A nanobody against a Bacillales acyl-CoA hydrolase

The target was an acyl-CoA hydrolase from Bacillales, possibly a single domain of the protein.

Target sequence: MRTIQAHLILPPDTNHHGTIFGGKVLAYIDEVAAITSMKYSGGNTVTVSIDSVDFLSPARVGDILELEGTVVYTGKTSLTVFVRVTAFQVETGESTLTTESFVTMVAVDEGGKPREVPQIVIETEEQRLLYEQVKLRRELKGK

The binder was a nanobody of 113 residues.

Starting sequence: EVQLVESGGGVVQPGGSLRLSCVASRIEWDIVVHAWYRQTPGNQRDWLATIITVGIPFYADSVKGRFTVSRDNAKNTVYLQMNSLRPEDTALYYCRDVYYDYWGQGTLVTVSS

Co-folded model of the target and the binder:
């Protein structure tokens, strides 16, 4: 399951240098991850963590911020959404990677009971690499 | 491997109270979404309560009003306060780290006169 959102960066979204607020990008990342996980699992999800948000390049007023969320790992009642954020510069036609993030979600029903999620089926090499990356992170963190 | 350790089980009369505790075997291990379950012989584990990071609790209808789940962040410990216990609450009680799907070995609660 893939979710794509795009946002025109407007002056209220930016600091006095015309760069989008980092907190605004985080809010977009959380929203895309929630939508992606809800559509994939068919119900409510709760955000556990948003990992590795390093802003690799600035996104500025007038750019189009594009966010793509993809489910890349599933546990029994949890899942990880990989969110890729790019800034498209309208005048140059160039896109630059702003950040990538792994967002950990837990699936719950309306009463707050943990619920099982469909297990990801790995069909491509890219899916396998991302799955193994998440698995390794989980093993190393011990969380 | 991280193990969850339940404690506080025991024998109590009907109407009595017990408080169960759940800690990780490693002191630095944080349980972000925690749940309590119980199991009687020959049955699947029954969900009782969930508590998420910000302390918001959820309960199964069968225990709502009698059981309270809480978290002491300073001790990284999750509790299940069980009041007004009934013979049908007799079971092996488990805590679970919902994200990692780690389970404890369980603590036995027996409610009998």
């Amino acid at each position: 399951m893939r979710t794509i959102q795009a946002h025109l960066i407007l002056p209220p979204d930016t600091n006095h240098h015309g760069t989008i607020f980092g907190g605004k990008v985080l809010a977009y990342i959380d929203e895309v991850a929630a939508i992606t996980s809800m559509k994939y699992s068919g119900g409510n999800t709760v955000t556990v963590s948003i990992d590795s948000v390093d802003f690799l390049s600035p996104a500025r007023v007038g750019d189009i911020l594009e966010l793509e969320g993809t489910v890349v790992y599933t546990g029994k009642t949890s899942l990880t959404v990989f969110v890729r954020v790019t800034a498209f510069q309208v005048e140059t036609g160039e896109s630059t990677l702003t950040t990538e993030s792994f967002v950990t979600m837990v699936a719950v029903d309306e009463g707050g009971k943990p619920r099982e999620v469909p297990q990801i089926v790995i069909e491509t090499e890219e899916q396998r690499l991302l799955y193994e990356q998440v698995k390794l992170r989980r093993e190393l963190k011990g969380k | 491997e991280v193990q969850l350790v339940e404690s506080g089980g025991g024998v109590v009369q009907p109407g009595g109270s017990l408080r169960l505790s759940c800690v990780a075997s490693r002191i630095e291990w944080d349980i972000v979404v925690h749940a309590w379950y119980r199991q009687t012989p020959g049955n699947q584990r029954d969900w009782l309560a969930t508590i998420i990071t910000v302390g918001i609790p959820f309960y199964a209808d069968s225990v709502k009003g009698r059981f309270t789940v809480s978290r002491d962040n300073a001790k990284n410990t999750v509790y299940l306060q069980m009041n007004s216990l009934r013979p049908e609450d007799t079971a092996l009680y488990y805590c679970r780290d919902v994200y990692y799907d780690y389970w404890g070995q369980g603590t036995l609660v027996t409610v009998s006169s």

Numbering runs sequentially along each chain and follows no antibody scheme. All structures and outcomes were computed: a prediction of each interface, rather than an experiment, decided the ranking.

The site on the target combined a strand surface (Val46 to Ser49, Ser78, Thr104 and Val106), loops at Lys76–Thr77 and Gly111–Pro114, and a helix around Arg138. At the start, the binder's CDR3 ran alongside target Thr77 and Ser78, its CDR2 and framework Trp47 met the Gly111–Pro114 loop, and its CDR1 touched the strands and helix. Each variant was built on, and compared with, the best design so far.

Variant 1. Binder Thr50 to Asn in CDR2, with Tyr99 to Arg in CDR3, ranked far lower. No reliable complex emerged. Thr50 had hydrogen-bonded to the backbone of target Gly112, while Tyr99 had packed against target Ser78, Thr104 and Arg138. An arginine there might have been repelled by Arg138, but the two substitutions could not be judged separately.

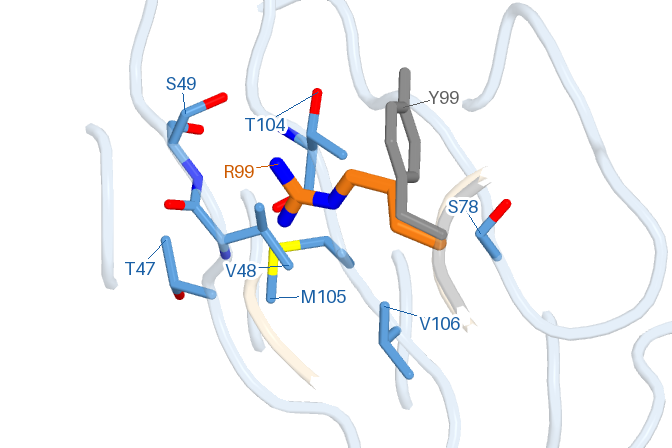
Tyr99 to Arg, laid onto the earlier pose near target Val48, Ser78 and Thr104, with the old side chain gray, the new one orange and target residues blue. These views use one predicted model apiece and draw its polar contacts as dashes; only those that persist from model to model count as bonds in the text.

Variant 2. The binder took Thr50 to Asn, Tyr59 to His, Tyr99 to Phe and Tyr100 to Ile, and scored far below the starting design. Its placement became uncertain. Tyr59 had only grazed the target, so the likelier costs lay at Thr50 or at the two CDR3 tyrosines, both of which had rested on target Arg138.

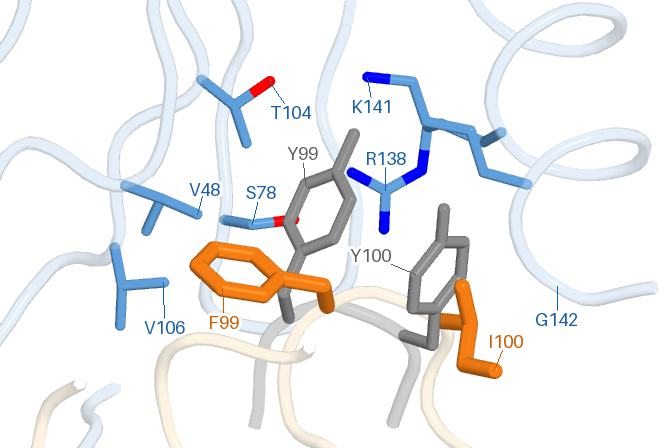
Tyr99 to Phe and Tyr100 to Ile, with target Ser78, Thr104, Arg138 and Gly142.

Variant 3. Binder Trp29 to Asp in CDR1, with Thr50 to Asn, was predicted to weaken binding. Asp29 gave up the tryptophan's packing on target Gly142, and Asn50 merely brushed the target loop, without the bond to Gly112. Binder Tyr99 also lost its backbone bond to target Ser78. New packing on target Val46 and Val48 apparently did not compensate.

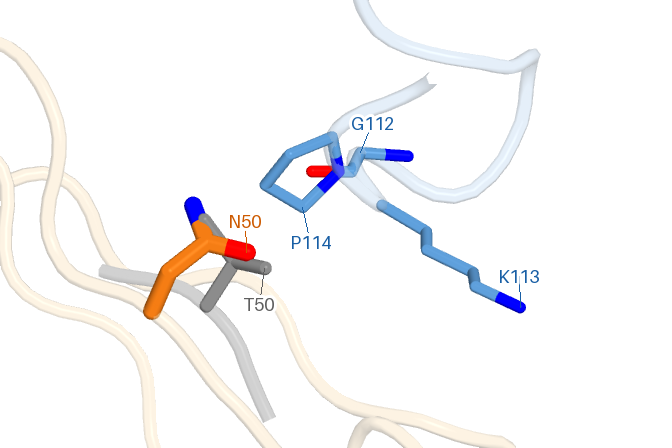
Thr50 to Asn beside target Gly112, Lys113 and Pro114.

Variant 4. With Val98 to Leu and Tyr100 to Asp in the binder's CDR3, predicted affinity increased. Leu98 kept the backbone bond to target Thr77 and the packing on Val106 and Pro114. Asp100 replaced aromatic packing with a salt bridge to target Arg138, a plausible source of the gain, although binder Arg96 and Tyr99 each lost a hydrogen bond. Both substitutions were carried forward.

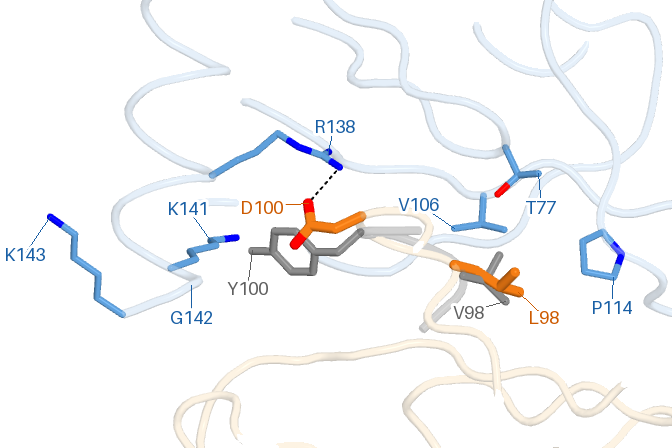
Val98 to Leu and Tyr100 to Asp, with target Thr77, Val106, Pro114 and Arg138.

Variant 5. Binder Val33 to Leu and Ala35 to Trp, both in CDR1, ranked far below the best design so far. The prediction could not settle on a complex. The original side chains had lightly touched target Val48 and Pro114, respectively, and there may have been no room for larger ones, especially tryptophan.

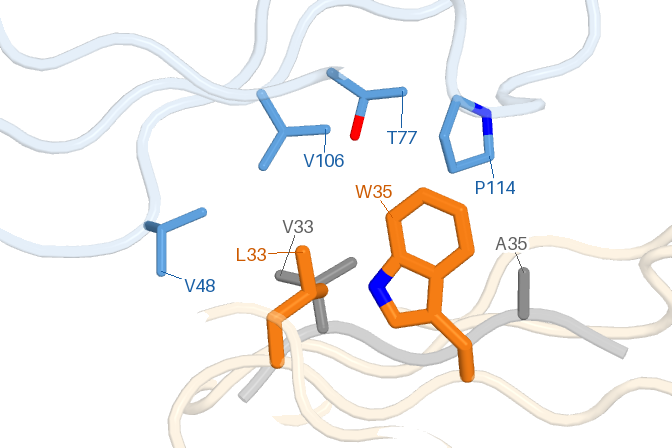
Val33 to Leu and Ala35 to Trp near target Val48, Val106 and Pro114.

Variant 6. Elsewhere in the binder's CDR1, Asp30 to Glu and Ile31 to Phe left the ranking essentially unchanged. Position 30 made no lasting contact with either side chain, and Phe31 lost only a faint touch on target Val48 and Ser49. With little at stake in either place, the neutral result made sense. Neither substitution was kept.

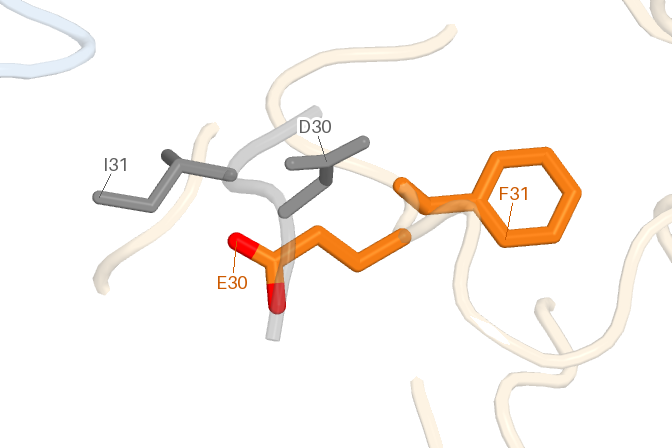
Asp30 to Glu and Ile31 to Phe, with the old binder laid onto the new pose and no target residue close enough to draw.

Variant 7. Binder Tyr99 to Ser and Asp101 to Gln were predicted to weaken binding greatly. No dependable binding arrangement remained. Serine offered little to replace the ring's packing on target Val48, Thr104 and Arg138, and glutamine removed a negative charge beside target Lys76. Either loss could have mattered.

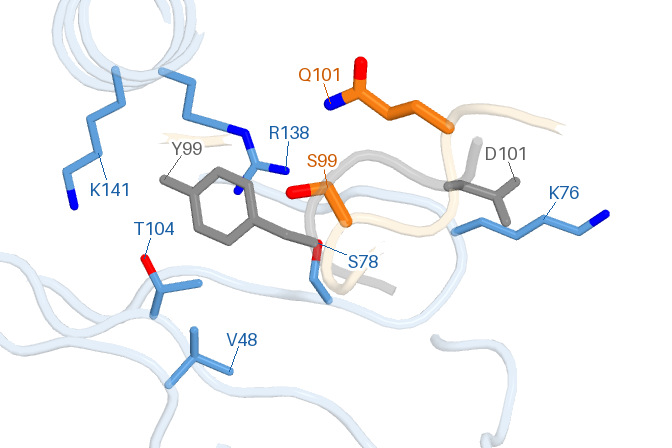
Tyr99 to Ser and Asp101 to Gln, laid onto the earlier pose near target Val48, Lys76, Thr104 and Arg138.

Variant 8. Ile52 to Met in the binder's CDR2, with Arg96 to Gln in CDR3, ranked lower. Locally, both looked helpful: Met52 packed on target Val46, and Gln96 removed a positive charge near target Lys76. However, binder Leu98 lost its backbone bond to target Thr77, and Tyr99 its packing on Arg138, suggesting that CDR3 sat less well.

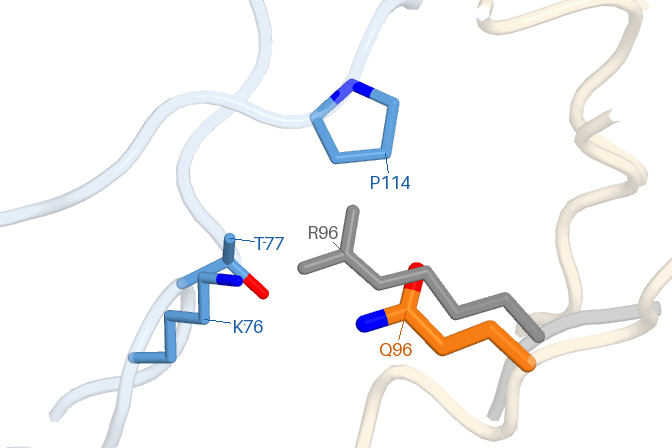
Arg96 to Gln near target Lys76, Thr77 and Pro114.

Variant 9. Combining binder Thr53 to Ser, Arg96 to Lys, Tyr99 to Ser and Asp101 to Leu sharply decreased predicted affinity. The complex could not be placed with confidence. The first two substitutions were conservative, whereas the others, as in variant 7, removed both the bulk over target Val48 and Thr104 and the acid beside Lys76.

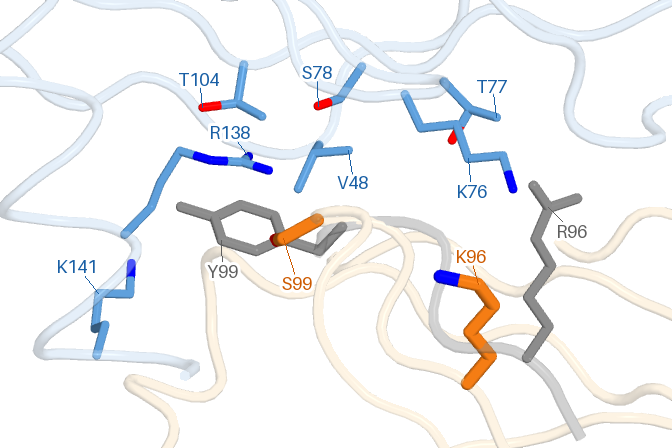
Tyr99 to Ser and Arg96 to Lys, with target Val48, Lys76, Thr77 and Thr104.

Variant 10. Binder Asp30 to Asn, Ile31 to Pro, Phe58 to Ile and Tyr99 to Phe scored far below the best design so far. The binder shifted on the target. Positions 30 and 31 made no steady contact, Ile58 reached target Gly112 but no longer Gly111, and Phe99 lost the packing on Val48 and the backbone bond to Ser78. Binder Thr50 also let go of target Gly112, and Leu98 of Val106, so the cost appeared widely spread.

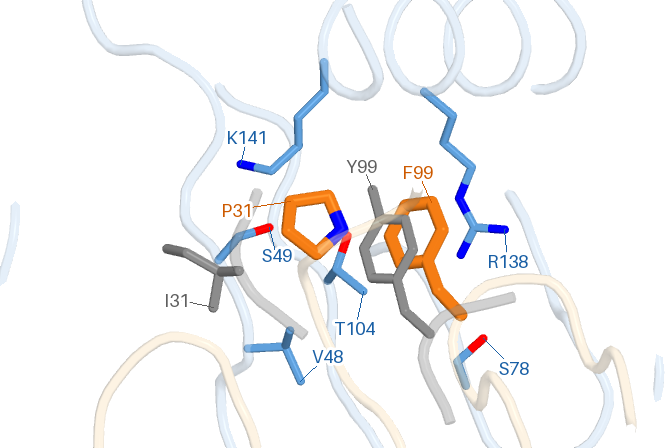
Tyr99 to Phe and Ile31 to Pro, with target Val48, Ser49, Ser78 and Thr104.

Variant 11. With Ile27 to Trp, Thr50 to Trp, Arg96 to His and Asp101 to Tyr, the binder ranked far lower. It found no convincing position. Rings had replaced side chains lying near target Lys143, Gly112 and Lys76. Crowding was a plausible cause, particularly at position 50, where a small hydroxyl-bearing residue had bonded to the target backbone.

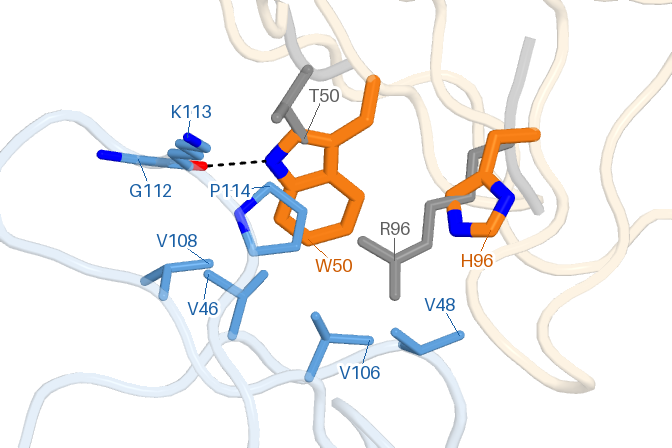
Thr50 to Trp and Arg96 to His, with target Val106, Gly112, Lys113 and Pro114.

Variant 12. For binder Ile27 to Val and Asp101 to Leu, predicted affinity fell steeply. The modelled complex was again unreliable. Ile27 had packed on target Lys143, and valine shortened it by just one carbon. The more drastic change, and so the stronger suspect, was exchanging an acid for a hydrocarbon beside target Lys76.

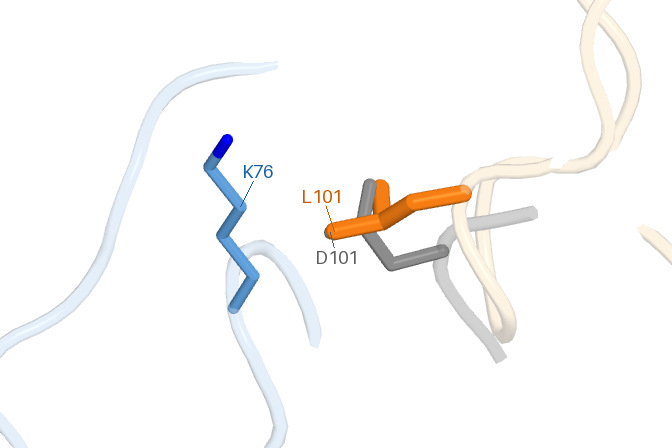
Asp101 to Leu beside target Lys76.

Variant 13. Binder Phe58 to Tyr and Tyr99 to Val were predicted to strengthen binding. Tyr58 kept an aromatic ring against target Gly111 and Gly112. Val99 gave up the contacts with target Arg138, but retained the packing on Val48 and Thr104 and the backbone bond to Ser78. Valine favors an extended backbone, which may have suited this spot, though the contacts alone did not explain the gain. Both substitutions were carried forward.

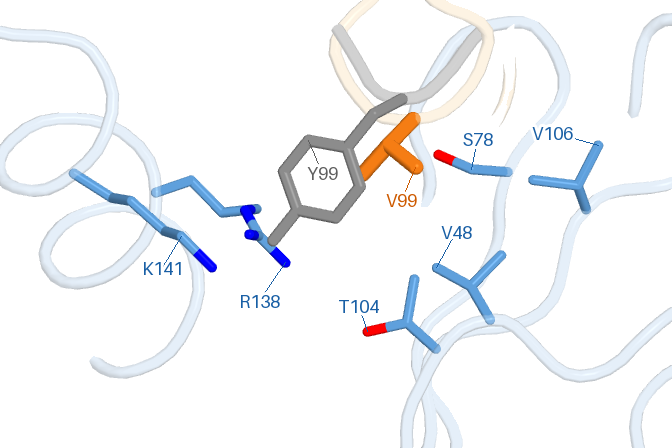
Tyr99 to Val, with target Val48, Ser78, Thr104 and Arg138.

Variant 14. Binder Thr50 to Ile, Thr53 to Ile, Leu98 to Met and Val99 to Gln scored far below the new best design. No trustworthy complex was predicted. Thr53 had made no steady contact, but Ile50 lacked a hydroxyl for target Gly112, and longer, more flexible side chains replaced those packed on target Val48, Thr104, Val106 and Pro114.

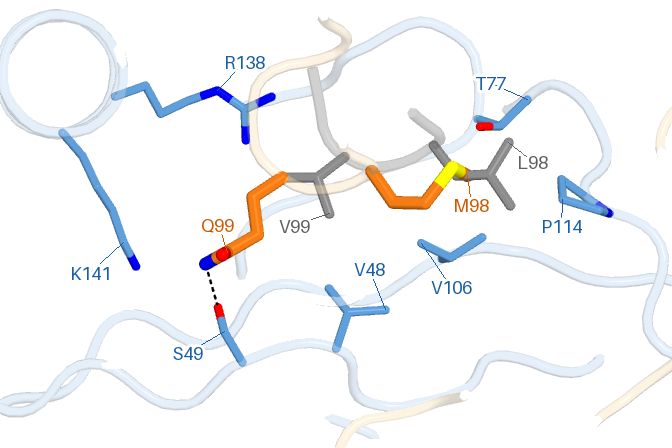
Val99 to Gln and Leu98 to Met, with target Val48, Thr77, Val106 and Pro114.

Variant 15. Binder Trp29 to Phe and Thr53 to Ser ranked about level with the best design so far. Ser53 gained a hydrogen bond to the backbone of target Thr47, while Phe29 barely reached target Lys141, where the tryptophan had packed. Binder Val99 also lost contact with target Thr104. Gains and losses may have cancelled, and the variant was not kept.

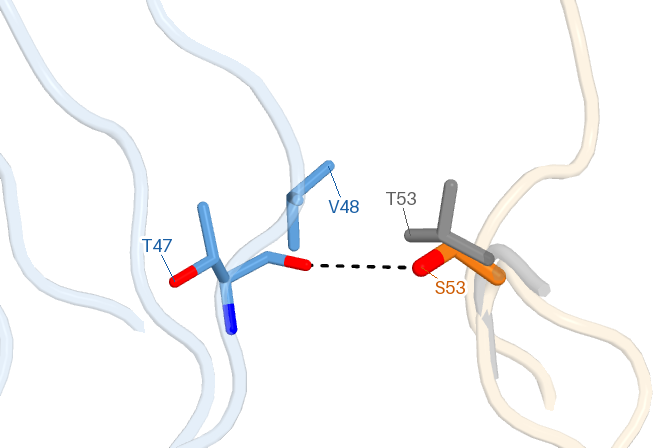
Thr53 to Ser beside target Thr47 and Val48.

Variant 16. Binder Ile52 to Leu and Asp101 to Glu decreased predicted affinity. Leu52 still packed on target Val46, Glu101 still lay against target Lys76, and binder Arg96 even regained its bond to target Thr77. The contacts did not account for the drop, but preserving chemical character at both positions was evidently not enough.

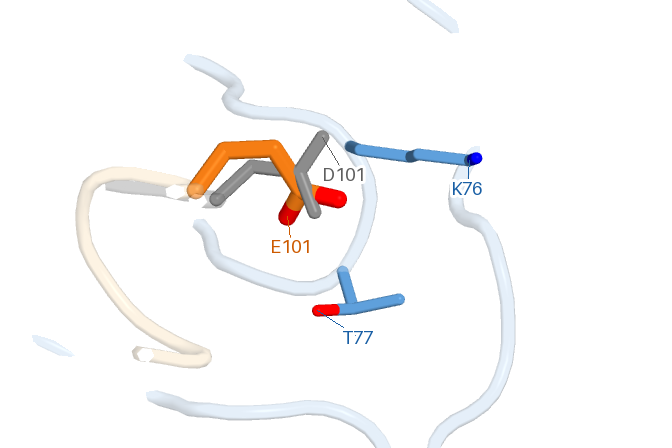
Asp101 to Glu near target Lys76 and Thr77.

Variant 17. In the binder's CDR1, Glu28 to Asp, Trp29 to Phe, Ile31 to Asp and Val32 to Asn together ranked higher. Asp28 formed a salt bridge with target Arg138 and packed on Lys141, and Asp31 met Ser49. The unchanged binder Arg26 gained a bond to the backbone of target Arg138, despite their like charges. Phe29 had no steady contact, and some packing on target Val46 and Val48 was lost. A closer hold on the basic helix probably outweighed those losses, and all four substitutions were carried forward.

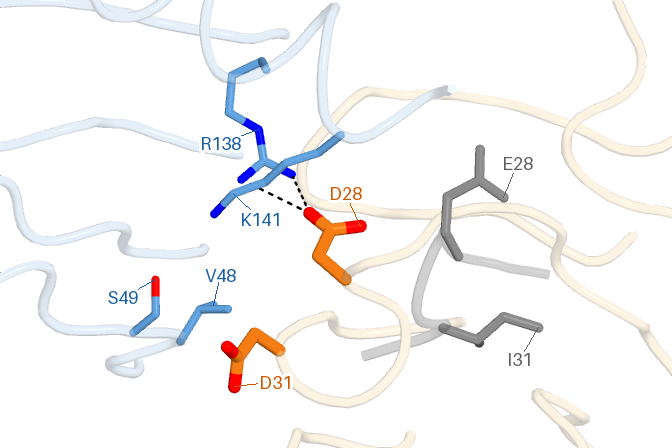
Glu28 to Asp and Ile31 to Asp near target Ser49, Arg138 and Lys141, with the old binder laid onto the new pose.

Variant 18. Binder Arg26 to Met, Ile27 to Asp, Arg96 to Met and Asp100 to Asn were predicted to weaken binding. Met26 lost the bond to the backbone of target Arg138, Asp27 kept its backbone bond to target Lys141 without the packing, and Met96 made no steady contact. Both salt bridges to Arg138, from binder positions 28 and 100, disappeared, as did the bond from Leu98 to target Thr77. New contacts from binder Val33, Val99 and Asp101 apparently could not make up for this.

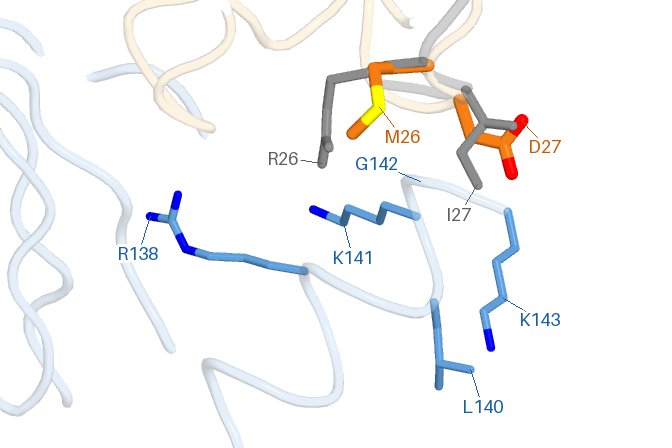
Arg26 to Met and Ile27 to Asp, with target Arg138, Lys141 and Gly142.

The best design overall was variant 17, which also carried the substitutions of variants 4 and 13. It ranked far above the start, with a confidently predicted interface.

Final sequence: EVQLVESGGGVVQPGGSLRLSCVASRIDFDDNVHAWYRQTPGNQRDWLATIITVGIPYYADSVKGRFTVSRDNAKNTVYLQMNSLRPEDTALYYCRDLVDDYWGQGTLVTVSS

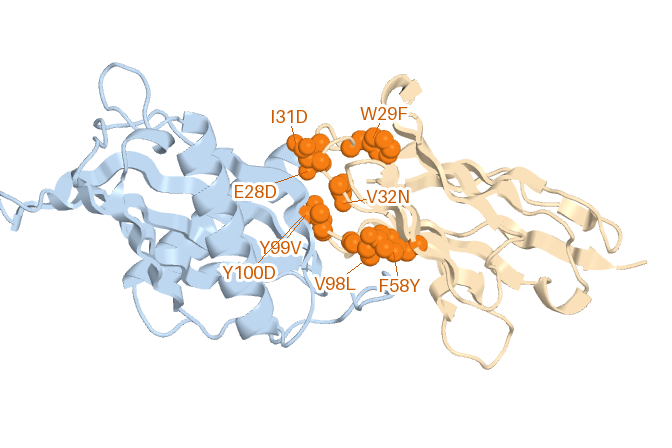
The final complex, with the target pale blue, the binder pale orange and the side chains that differ from the start as orange spheres.

What did this target want from a binder? Substitutions always came in groups, so preferences at single positions remained inferences. At the target helix, the predictions favored short acids at binder positions 28 and 100, both paired with Arg138, alongside Arg26 and Ile27 against Lys141 and the nearby backbone. In the center, they favored aliphatic Leu98 and Val99, packing on target Val48, Thr104, Val106 and Pro114 while their backbones bonded to Thr77 and Ser78. At the target's Gly111–Pro114 loop, they favored aromatic rings at binder positions 47 and 58 and the small hydrogen-bonding Thr50. Beside target Lys76, they favored binder Asp101.

The predictions argued against polar or charged side chains at binder position 99, added bulk at 33 and 35, and losing the salt bridges to target Arg138. They also favored leaving binder Thr50, Arg96 and Asp101 alone, since every variant that replaced one of them ranked lower.